Side-chain replacements in a nanobody against a Neisseria phage associated protein

The target is a phage associated protein from Neisseria: MTSRLTEIRNAATDVLKTKFQRVYSGRGFAPAQSQLPCVVVYVDSRRTEQETFDFPPTYRHTVRLVTLVCVQAASGADELAEEMLSLIGQLFAEHSDLGVGDLENLVPDLLNIDSDESGEAVTVYYQQGWQAIYFDTAV

The starting nanobody binder, numbered sequentially along its chain, is: QLQLVESGGGLVQAGGSLRLSCTASGSALLMGWFRQGPGKEREFVAVISLLGGYIYYVDSVKGRFTISRDNAKNTLYLQMNSLKSEDTAVYYCAAAGGNILDADYWGKGTRVTVSS

Backbone model:
């Protein structure tokens, strides 16, 4: 039996693989230089709130899914990363519930950008969060 | 399997212009041009990303060559202006889902000869 978190992560990965050849999943995945450019997908958190006061009550679960764009280039790394992020946005707009039953449309949240300049070329990381909401009578 | 077919090569006088085309059987995140001159190793020329937001040229062609792509036709172009004798080479189309320098797919090449 696949958990809802695993189901959401796998569905997002499958959607991304329709456009990107290099998609990896899992929190803490650190791609090697030979794996760049790529997209890493992971679940960051889930927040649960009681939605109804019936018996049994309905809970609203807000999952934060992250797409991490990783690019290394001698120049233009930001431009490539920004284009990859735009392609992710198009894909998630076209597959807004990821094809997952009872999932509301994804909503983007914070974009965090970081870089690693200690290597021979600049590596940039574009971390885009996405809110995925579902309802359940269990936690 | 992505298939790439180049065309548009030929003989041109120095200072002239030529436009290369590469028709692809599908799309890839990065497409680019490489060239191999007589007795030389293949070298990178230019790369363009799928939406055109990332474009990069080797220094020796900057300002003279323009890479572009038409995604509706799955076609990559290289407009070569102000051609020099050192531009004489077989030009290869390449495509990659990752780093273009480790391209996954290659065409058979089209020959460009620049005469003095």
């Amino acid at each position: 039996m696949t958990s809802r978190l695993t189901e959401i992560r796998n569905a997002a990965t499958d959607v991304l693989k329709t456009k990107f050849q290099r998609v990896y999943s899992g929190r803490g995945f650190a791609p090697a230089q030979s794996q760049l450019p790529c997209v890493v997908v992971y679940v960051d958190s889930r927040r649960t709130e009681q939605e109804t006061f019936d018996f049994p009550p309905t809970y609203r679960h807000t999952v934060r899914l992250v797409t991490l764009v990783c690019v290394q280039a001698a120049s233009g790394a930001d431009e490539l990363a920004e284009e990859m992020l735009s392609l992710i946005g198009q894909l998630f707009a076209e597959h807004s519930d990821l094809g997952v039953g009872d999932l509301e449309n994804l909503v983007p949240d914070l974009l965090n950008i970081d870089s690693d300049e200690s290597g021979e070329a600049v590596t940039v990381y574009y971390q885009q969060g996405w809110q995925a909401i579902y309802f359940d009578t269990a936690v | 399997q992505l298939q790439l077919v180049e065309s548009g090569g030929g003989l041109v006088q120095a200072g002239g212009s030529l436009r290369l085309s590469c028709t692809a059987s599908g799309s890839a995140l990065l497409m680019g041009w490489f060239r191999q001159g007589p007795g030389k190793e293949r070298e990178f020329v230019a790369v363009i990303s799928l939406l055109g937001g990332y474009i990069y040229y080797v220094d020796s062609v900057k300002g003279r060559f323009t890479i572009s792509r038409d995604n509706a036709k799955n076609t990559l172009y290289l407009q070569m202006n102000s051609l020099k004798s050192e531009d004489t080479a077989v030009y290869y189309c390449a495509a990659a889902g990752g780093n273009i320098l480790d391209a996954d797919y290659w065409g058979k090449g089209t020959r460009v000869t620049v005469s003095s």

All structures and binding changes described here are computed predictions, not experimental observations.

In the starting binder, the first parent, the Gly52 backbone hydrogen-bonds to target Glu83, and Tyr54 rests against target Gly76 and Leu80. Will G52K/Y54F let the binder engage the target more strongly?

Prediction: No, far less strongly, and no reliable binding arrangement emerges. Lysine may distort the binder's CDR2 loop beside Glu83, though its effect cannot be separated from losing the tyrosine hydroxyl.

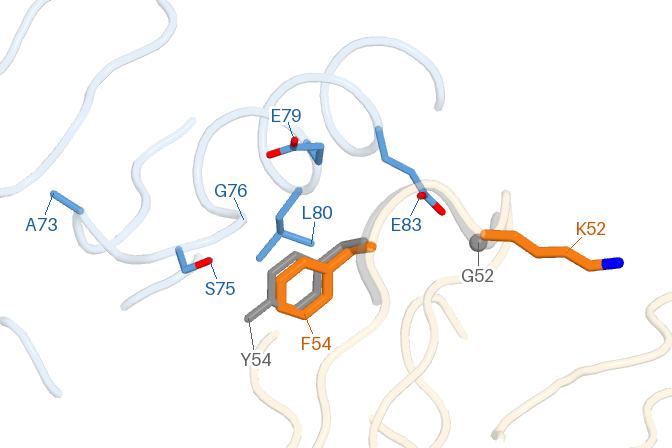
G52K/Y54F near target Gly76, Leu80 and Glu83, with old side chains gray, new ones orange and target residues blue. Here and below, any dashes link polar atoms that lie close in one sampled model; some don't hold up in repeat predictions, and the text doesn't count them.

Binder Gly52 bonds to target Glu83, while Asn99 in CDR3 only grazes target Arg22, Leu36 and Pro37. What is the verdict on G52K/N99Y?

Prediction: Highly detrimental, with no dependable placement. Both variants containing G52K fare badly, which casts suspicion on the lysine without isolating it.

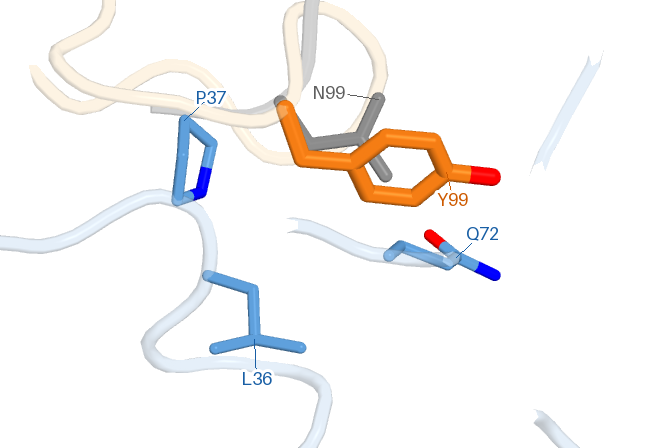
N99Y beside target Leu36, Pro37 and Gln72.

Binder Leu29 in CDR1 lies against target Met84, and the Gly53 backbone bonds to target Glu83. Suppose L29F/G53K is introduced. What happens to binding?

Prediction: It probably weakens sharply, and the binder's position becomes uncertain. Phenylalanine may be too bulky against the target helix, but either replacement could be responsible.

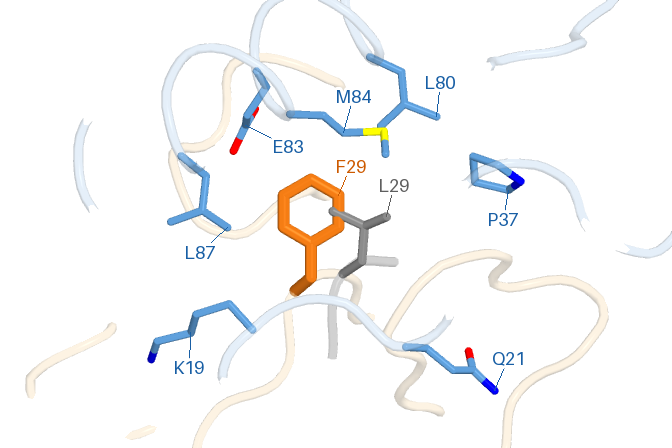
L29F among target Lys19, Glu83, Met84 and Leu87.

Binder Leu51 contacts target Glu83 and Leu87 and bonds to Glu83 through its backbone; Gly97 in CDR3 brushes target Gln21 and Pro37. Will L51V/G97I strengthen binding?

Prediction: No, it weakens greatly, leaving no credible complex. Both new side chains branch close to the backbone and may restrict their loops, and valine has less reach than leucine.

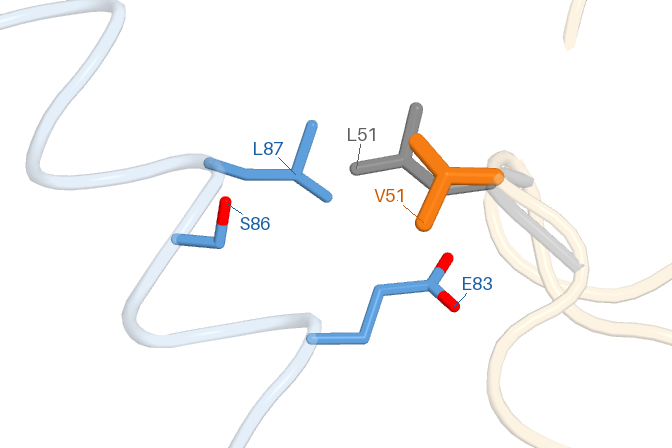
L51V laid onto the parent's pose, near target Glu83, Ser86 and Leu87.

Binder Leu30 and Tyr56 make only glancing contact with target Leu80 and Ser75, respectively. What is the verdict on L30N/Y56L?

Prediction: Highly detrimental, with no trustworthy arrangement. Such faint original contacts do not explain the loss.

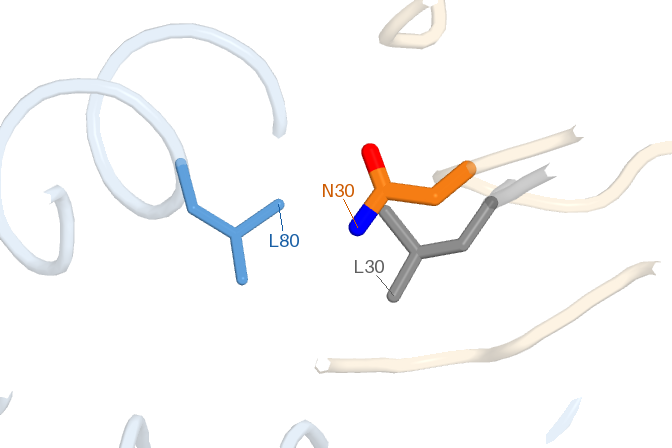
L30N beside target Leu80.

Binder Leu51 leans on target Glu83 and Leu87, and both its backbone and that of Gly53 bond to Glu83. Suppose L51H/G53R is introduced. What happens to binding?

Prediction: It likely improves, and this variant becomes the parent. His51 keeps the backbone bond and adds a side-chain hydrogen bond to Glu83, while Arg53 forms a salt bridge with it. Elsewhere, binder Ser27 gains hydrogen bonds to target Lys19, and Leu29 meets target Phe20. Offering the acidic Glu83 a donor and a positive charge plausibly outweighs the lost Leu87 contact, though neither replacement can be credited alone.

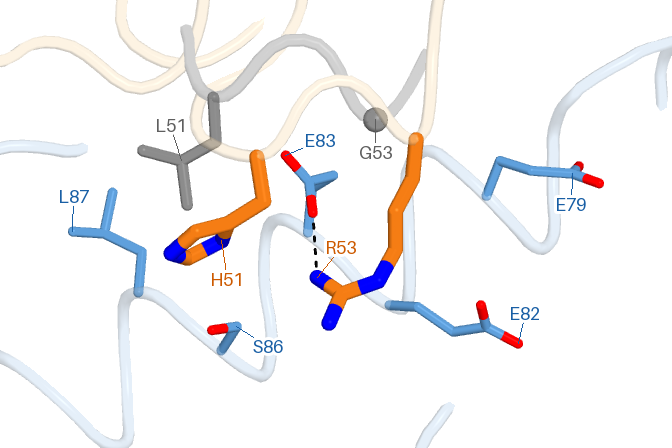
L51H/G53R near target Glu82, Glu83, Ser86 and Leu87.

In this parent, Arg53 pairs with target Glu83, and Gly97 bonds backbone to backbone with target Gln21. Will R53Y/G97E make the binder hold more tightly?

Prediction: No, much less tightly, and it finds no convincing position. Tyrosine cannot form the salt bridge, and glutamate may crowd the close approach to the target's Gln21 loop.

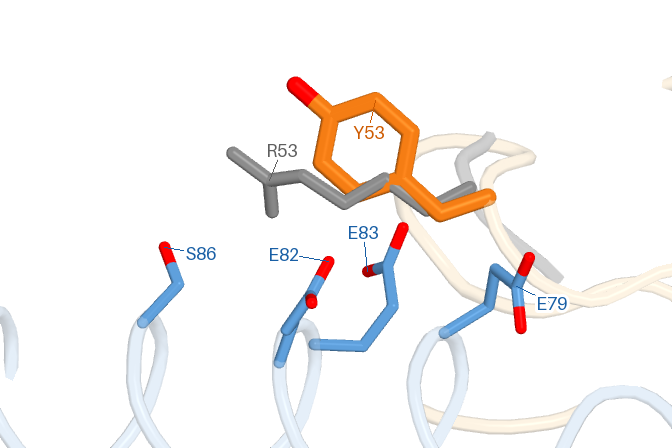
R53Y beside target Glu79, Glu82, Glu83 and Ser86.

Binder Ser49 touches and hydrogen-bonds to target Glu83, while Gly97 pairs with the backbone of target Gln21. What is the verdict on S49T/G97E?

Prediction: Severely detrimental, with no reliable complex. Threonine retains a hydroxyl, making the recurring G97E the likelier cause, although an extra methyl beside Glu83 could also interfere.

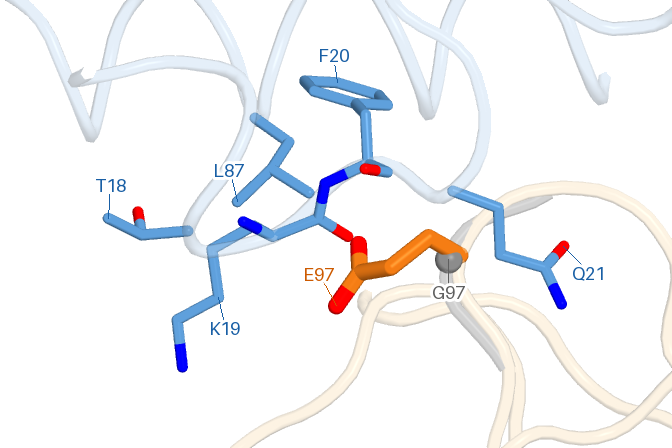
G97E laid onto the parent's pose, near target Lys19, Phe20 and Gln21.

Binder Ser49 bonds to target Glu83, and Tyr54 covers target Gly76, Glu79 and Leu80. Suppose S49E/Y54L is introduced. How does binding respond?

Prediction: It probably falls steeply, and the placement is unresolved. The new glutamate may repel Glu83, while leucine lacks the broad ring that covers the start of the target helix.

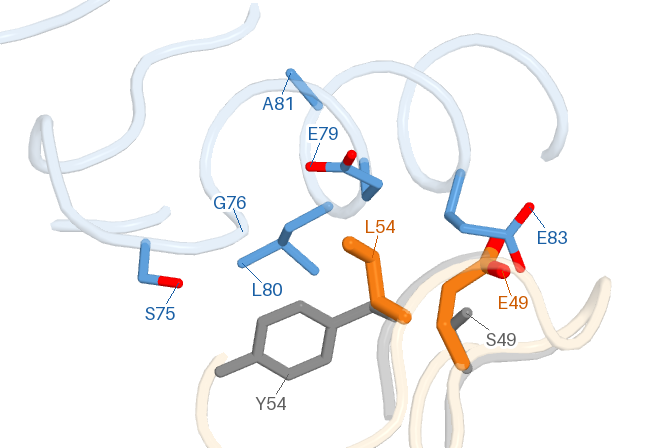
S49E/Y54L laid onto the parent's pose, near target Gly76, Glu79, Leu80 and Glu83.

Binder Leu50 and Gly52 both bond to target Glu83 through their backbones, and Leu50 also contacts target Leu87. What is the verdict on L50Y/G52P?

Prediction: Detrimental. Tyr50 only skims target Glu83 and Gln90, and Pro52 hardly reaches Glu83. Binder His51 gains a hydrogen bond to target Ser86, but both backbone bonds at the replaced positions disappear. Proline has no amide hydrogen to donate, which probably explains part of the loss.

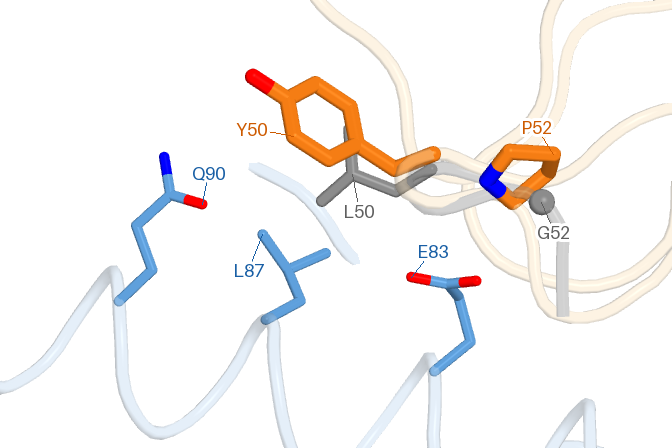
L50Y/G52P beside target Glu83, Leu87 and Gln90.

Binder His51 holds target Glu83 through both backbone and side chain, and Gly97 bonds to target Gln21. Will H51N/G97M let the binder engage more strongly?

Prediction: No, far less strongly, without a dependable arrangement. The shorter asparagine may miss histidine's side-chain bond, and methionine may not fit where glycine sits.

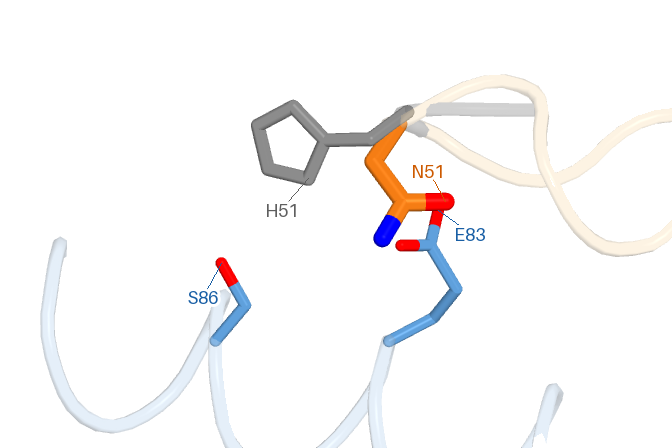
H51N laid onto the parent's pose, near target Glu83 and Ser86.

Binder His51 bonds to target Glu83, while Asp102 makes a backbone bond to target Gln21 and a salt bridge with target Arg22. Suppose H51Y/D102S is introduced. What happens to binding?

Prediction: It likely improves, and both replacements pass into the new parent. Tyr51 gives up the side-chain bond to Glu83 but keeps the backbone one, lies along target Glu83, Ser86 and Leu87, and hydrogen-bonds to target Gln90. Binder Arg53 adds hydrogen bonds to target Glu82, Glu83 and Ser86. Ser102 retains the Gln21 bond but loses the salt bridge. Tyrosine's longer reach along the helix is a plausible source of the gain, although D102S may contribute.

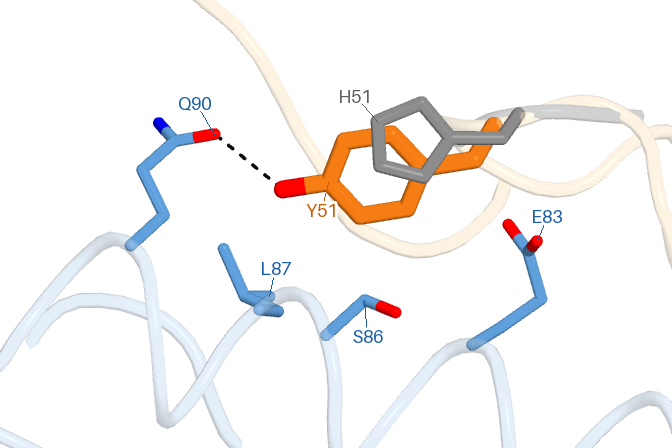
H51Y alongside target Glu83, Ser86, Leu87 and Gln90.

Binder Tyr51 now spans the target helix from Glu83 to Gln90, and Arg53 engages target Glu82, Glu83 and Ser86. Will Y51H/R53Y strengthen binding?

Prediction: No, it weakens. His51 bonds to Glu83 without reaching farther, Tyr53 merely rests against Glu83, and binder Tyr56 loses its packing against target Gly76. Reduced helix coverage and the missing salt bridge probably both matter.

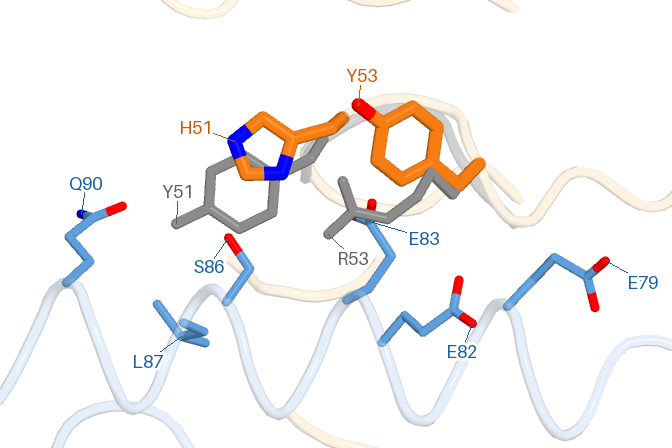
Y51H/R53Y near target Glu82, Glu83, Ser86, Leu87 and Gln90.

The backbones of binder Gly97 and Gly98 both hydrogen-bond to target Gln21. What is the verdict on G97S/G98F?

Prediction: Strongly detrimental, and the binder cannot be placed with confidence. Two flexible glycines may let CDR3 curl around Gln21 in a way that larger residues hinder.

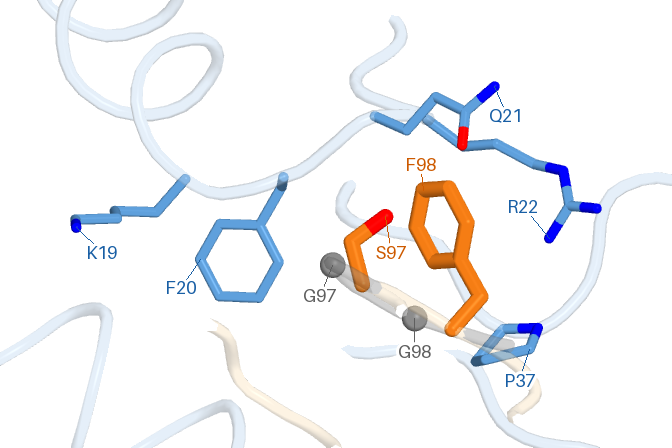
G97S/G98F near target Phe20, Gln21, Arg22 and Pro37.

Binder Ser49 bonds to target Glu83, and Tyr51 contacts target Glu83, Ser86, Leu87 and Gln90. Suppose S49M/Y51A is introduced. How does binding change?

Prediction: It probably weakens greatly, with no credible complex. Methionine puts bulk in place of a small hydrogen-bond donor, and alanine removes the ring, so both may loosen the hold on the helix.

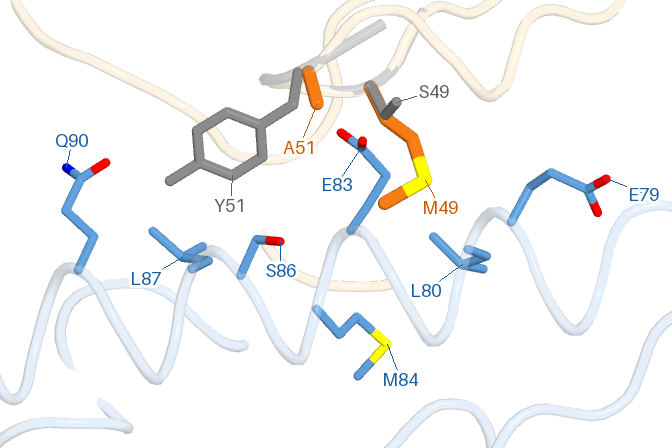
S49M/Y51A laid onto the parent's pose, near target Glu83, Ser86, Leu87 and Gln90.

Binder Tyr56 rests on target Gly76 and bonds to its backbone, while Gly97 pairs with the backbone of target Gln21. Will Y56L/G97F make the binder hold more tightly?

Prediction: No, much less tightly. Leu56 only brushes target Ser75. Phe97 keeps the backbone bond and presses against target Lys19, Phe20 and Gln21, but binder Gly98 and Asn99 lose their bonds to Gln21, and Arg53 loses its bond to target Glu82. The added packing apparently cannot repay the hydrogen bonds lost across both loops.

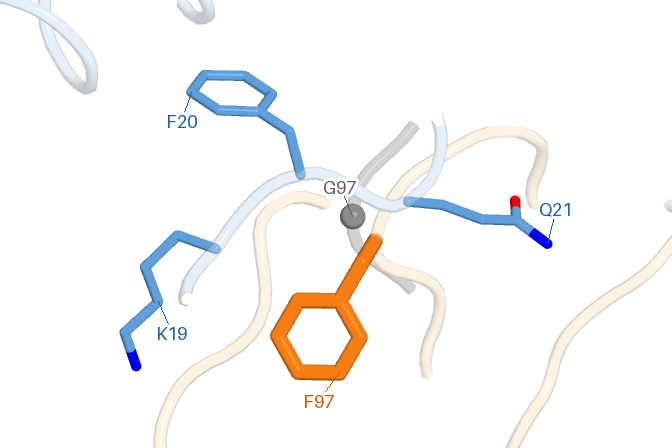
G97F beside target Lys19, Phe20 and Gln21.

Binder Arg53 forms a salt bridge with target Glu83 and bonds to target Glu82 and Ser86, whereas Ala103 scarcely meets target Gln21. What is the verdict on R53Q/A103N?

Prediction: Highly detrimental, with no reliable placement. Losing arginine's charge and reach seems the likelier cause, but an effect of Asn103 cannot be excluded.

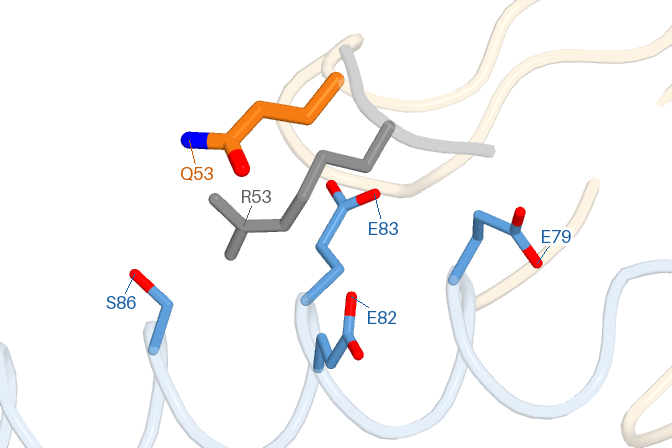
R53Q near target Glu79, Glu82, Glu83 and Ser86.

The best design overall is the H51Y/D102S variant, which differs from the start by L51Y/G53R/D102S and is predicted to bind far better than it: QLQLVESGGGLVQAGGSLRLSCTASGSALLMGWFRQGPGKEREFVAVISLYGRYIYYVDSVKGRFTISRDNAKNTLYLQMNSLKSEDTAVYYCAAAGGNILSADYWGKGTRVTVSS

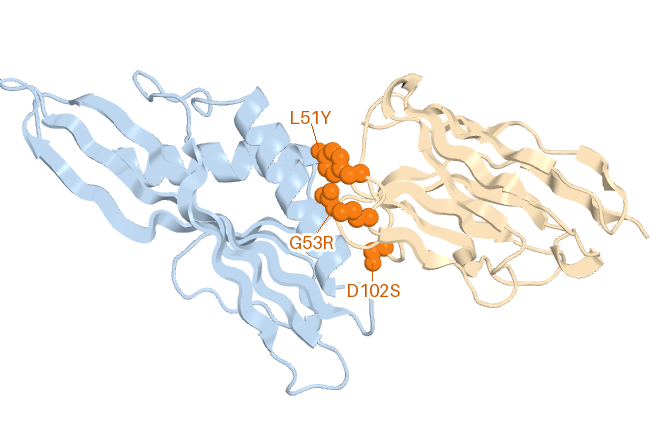
The whole final complex, with the target pale blue, the binder pale orange and the L51Y/G53R/D102S side chains as orange spheres.

The predictions favor a binder that surrounds two target residues, Glu83 on the helix and Gln21 in a loop. At Glu83, they favor a small hydroxyl side chain at binder position 49, available backbone donors in CDR2, tyrosine at 51 reaching toward target Gln90, and a long, positive arginine at 53. On the flanks, aromatic binder Tyr54 and Tyr56 cover the region around target Gly76, Leu29 meets the hydrophobic target Phe20, Met84 and Leu87, and Ser27 bonds to target Lys19.

Target Gln21 is held by the backbones of binder Gly97, Gly98, Asn99 and Ser102 and by the Asp104 side chain. Every variant replacing Gly97 is predicted to bind far worse, so glycine is the favored choice there. The predictions also discourage bulk at binder position 98, bulk or negative charge at 49, lysine or proline at 52, and loss of the arginine at 53. Because the replacements all come in pairs, each single-position preference remains an inference.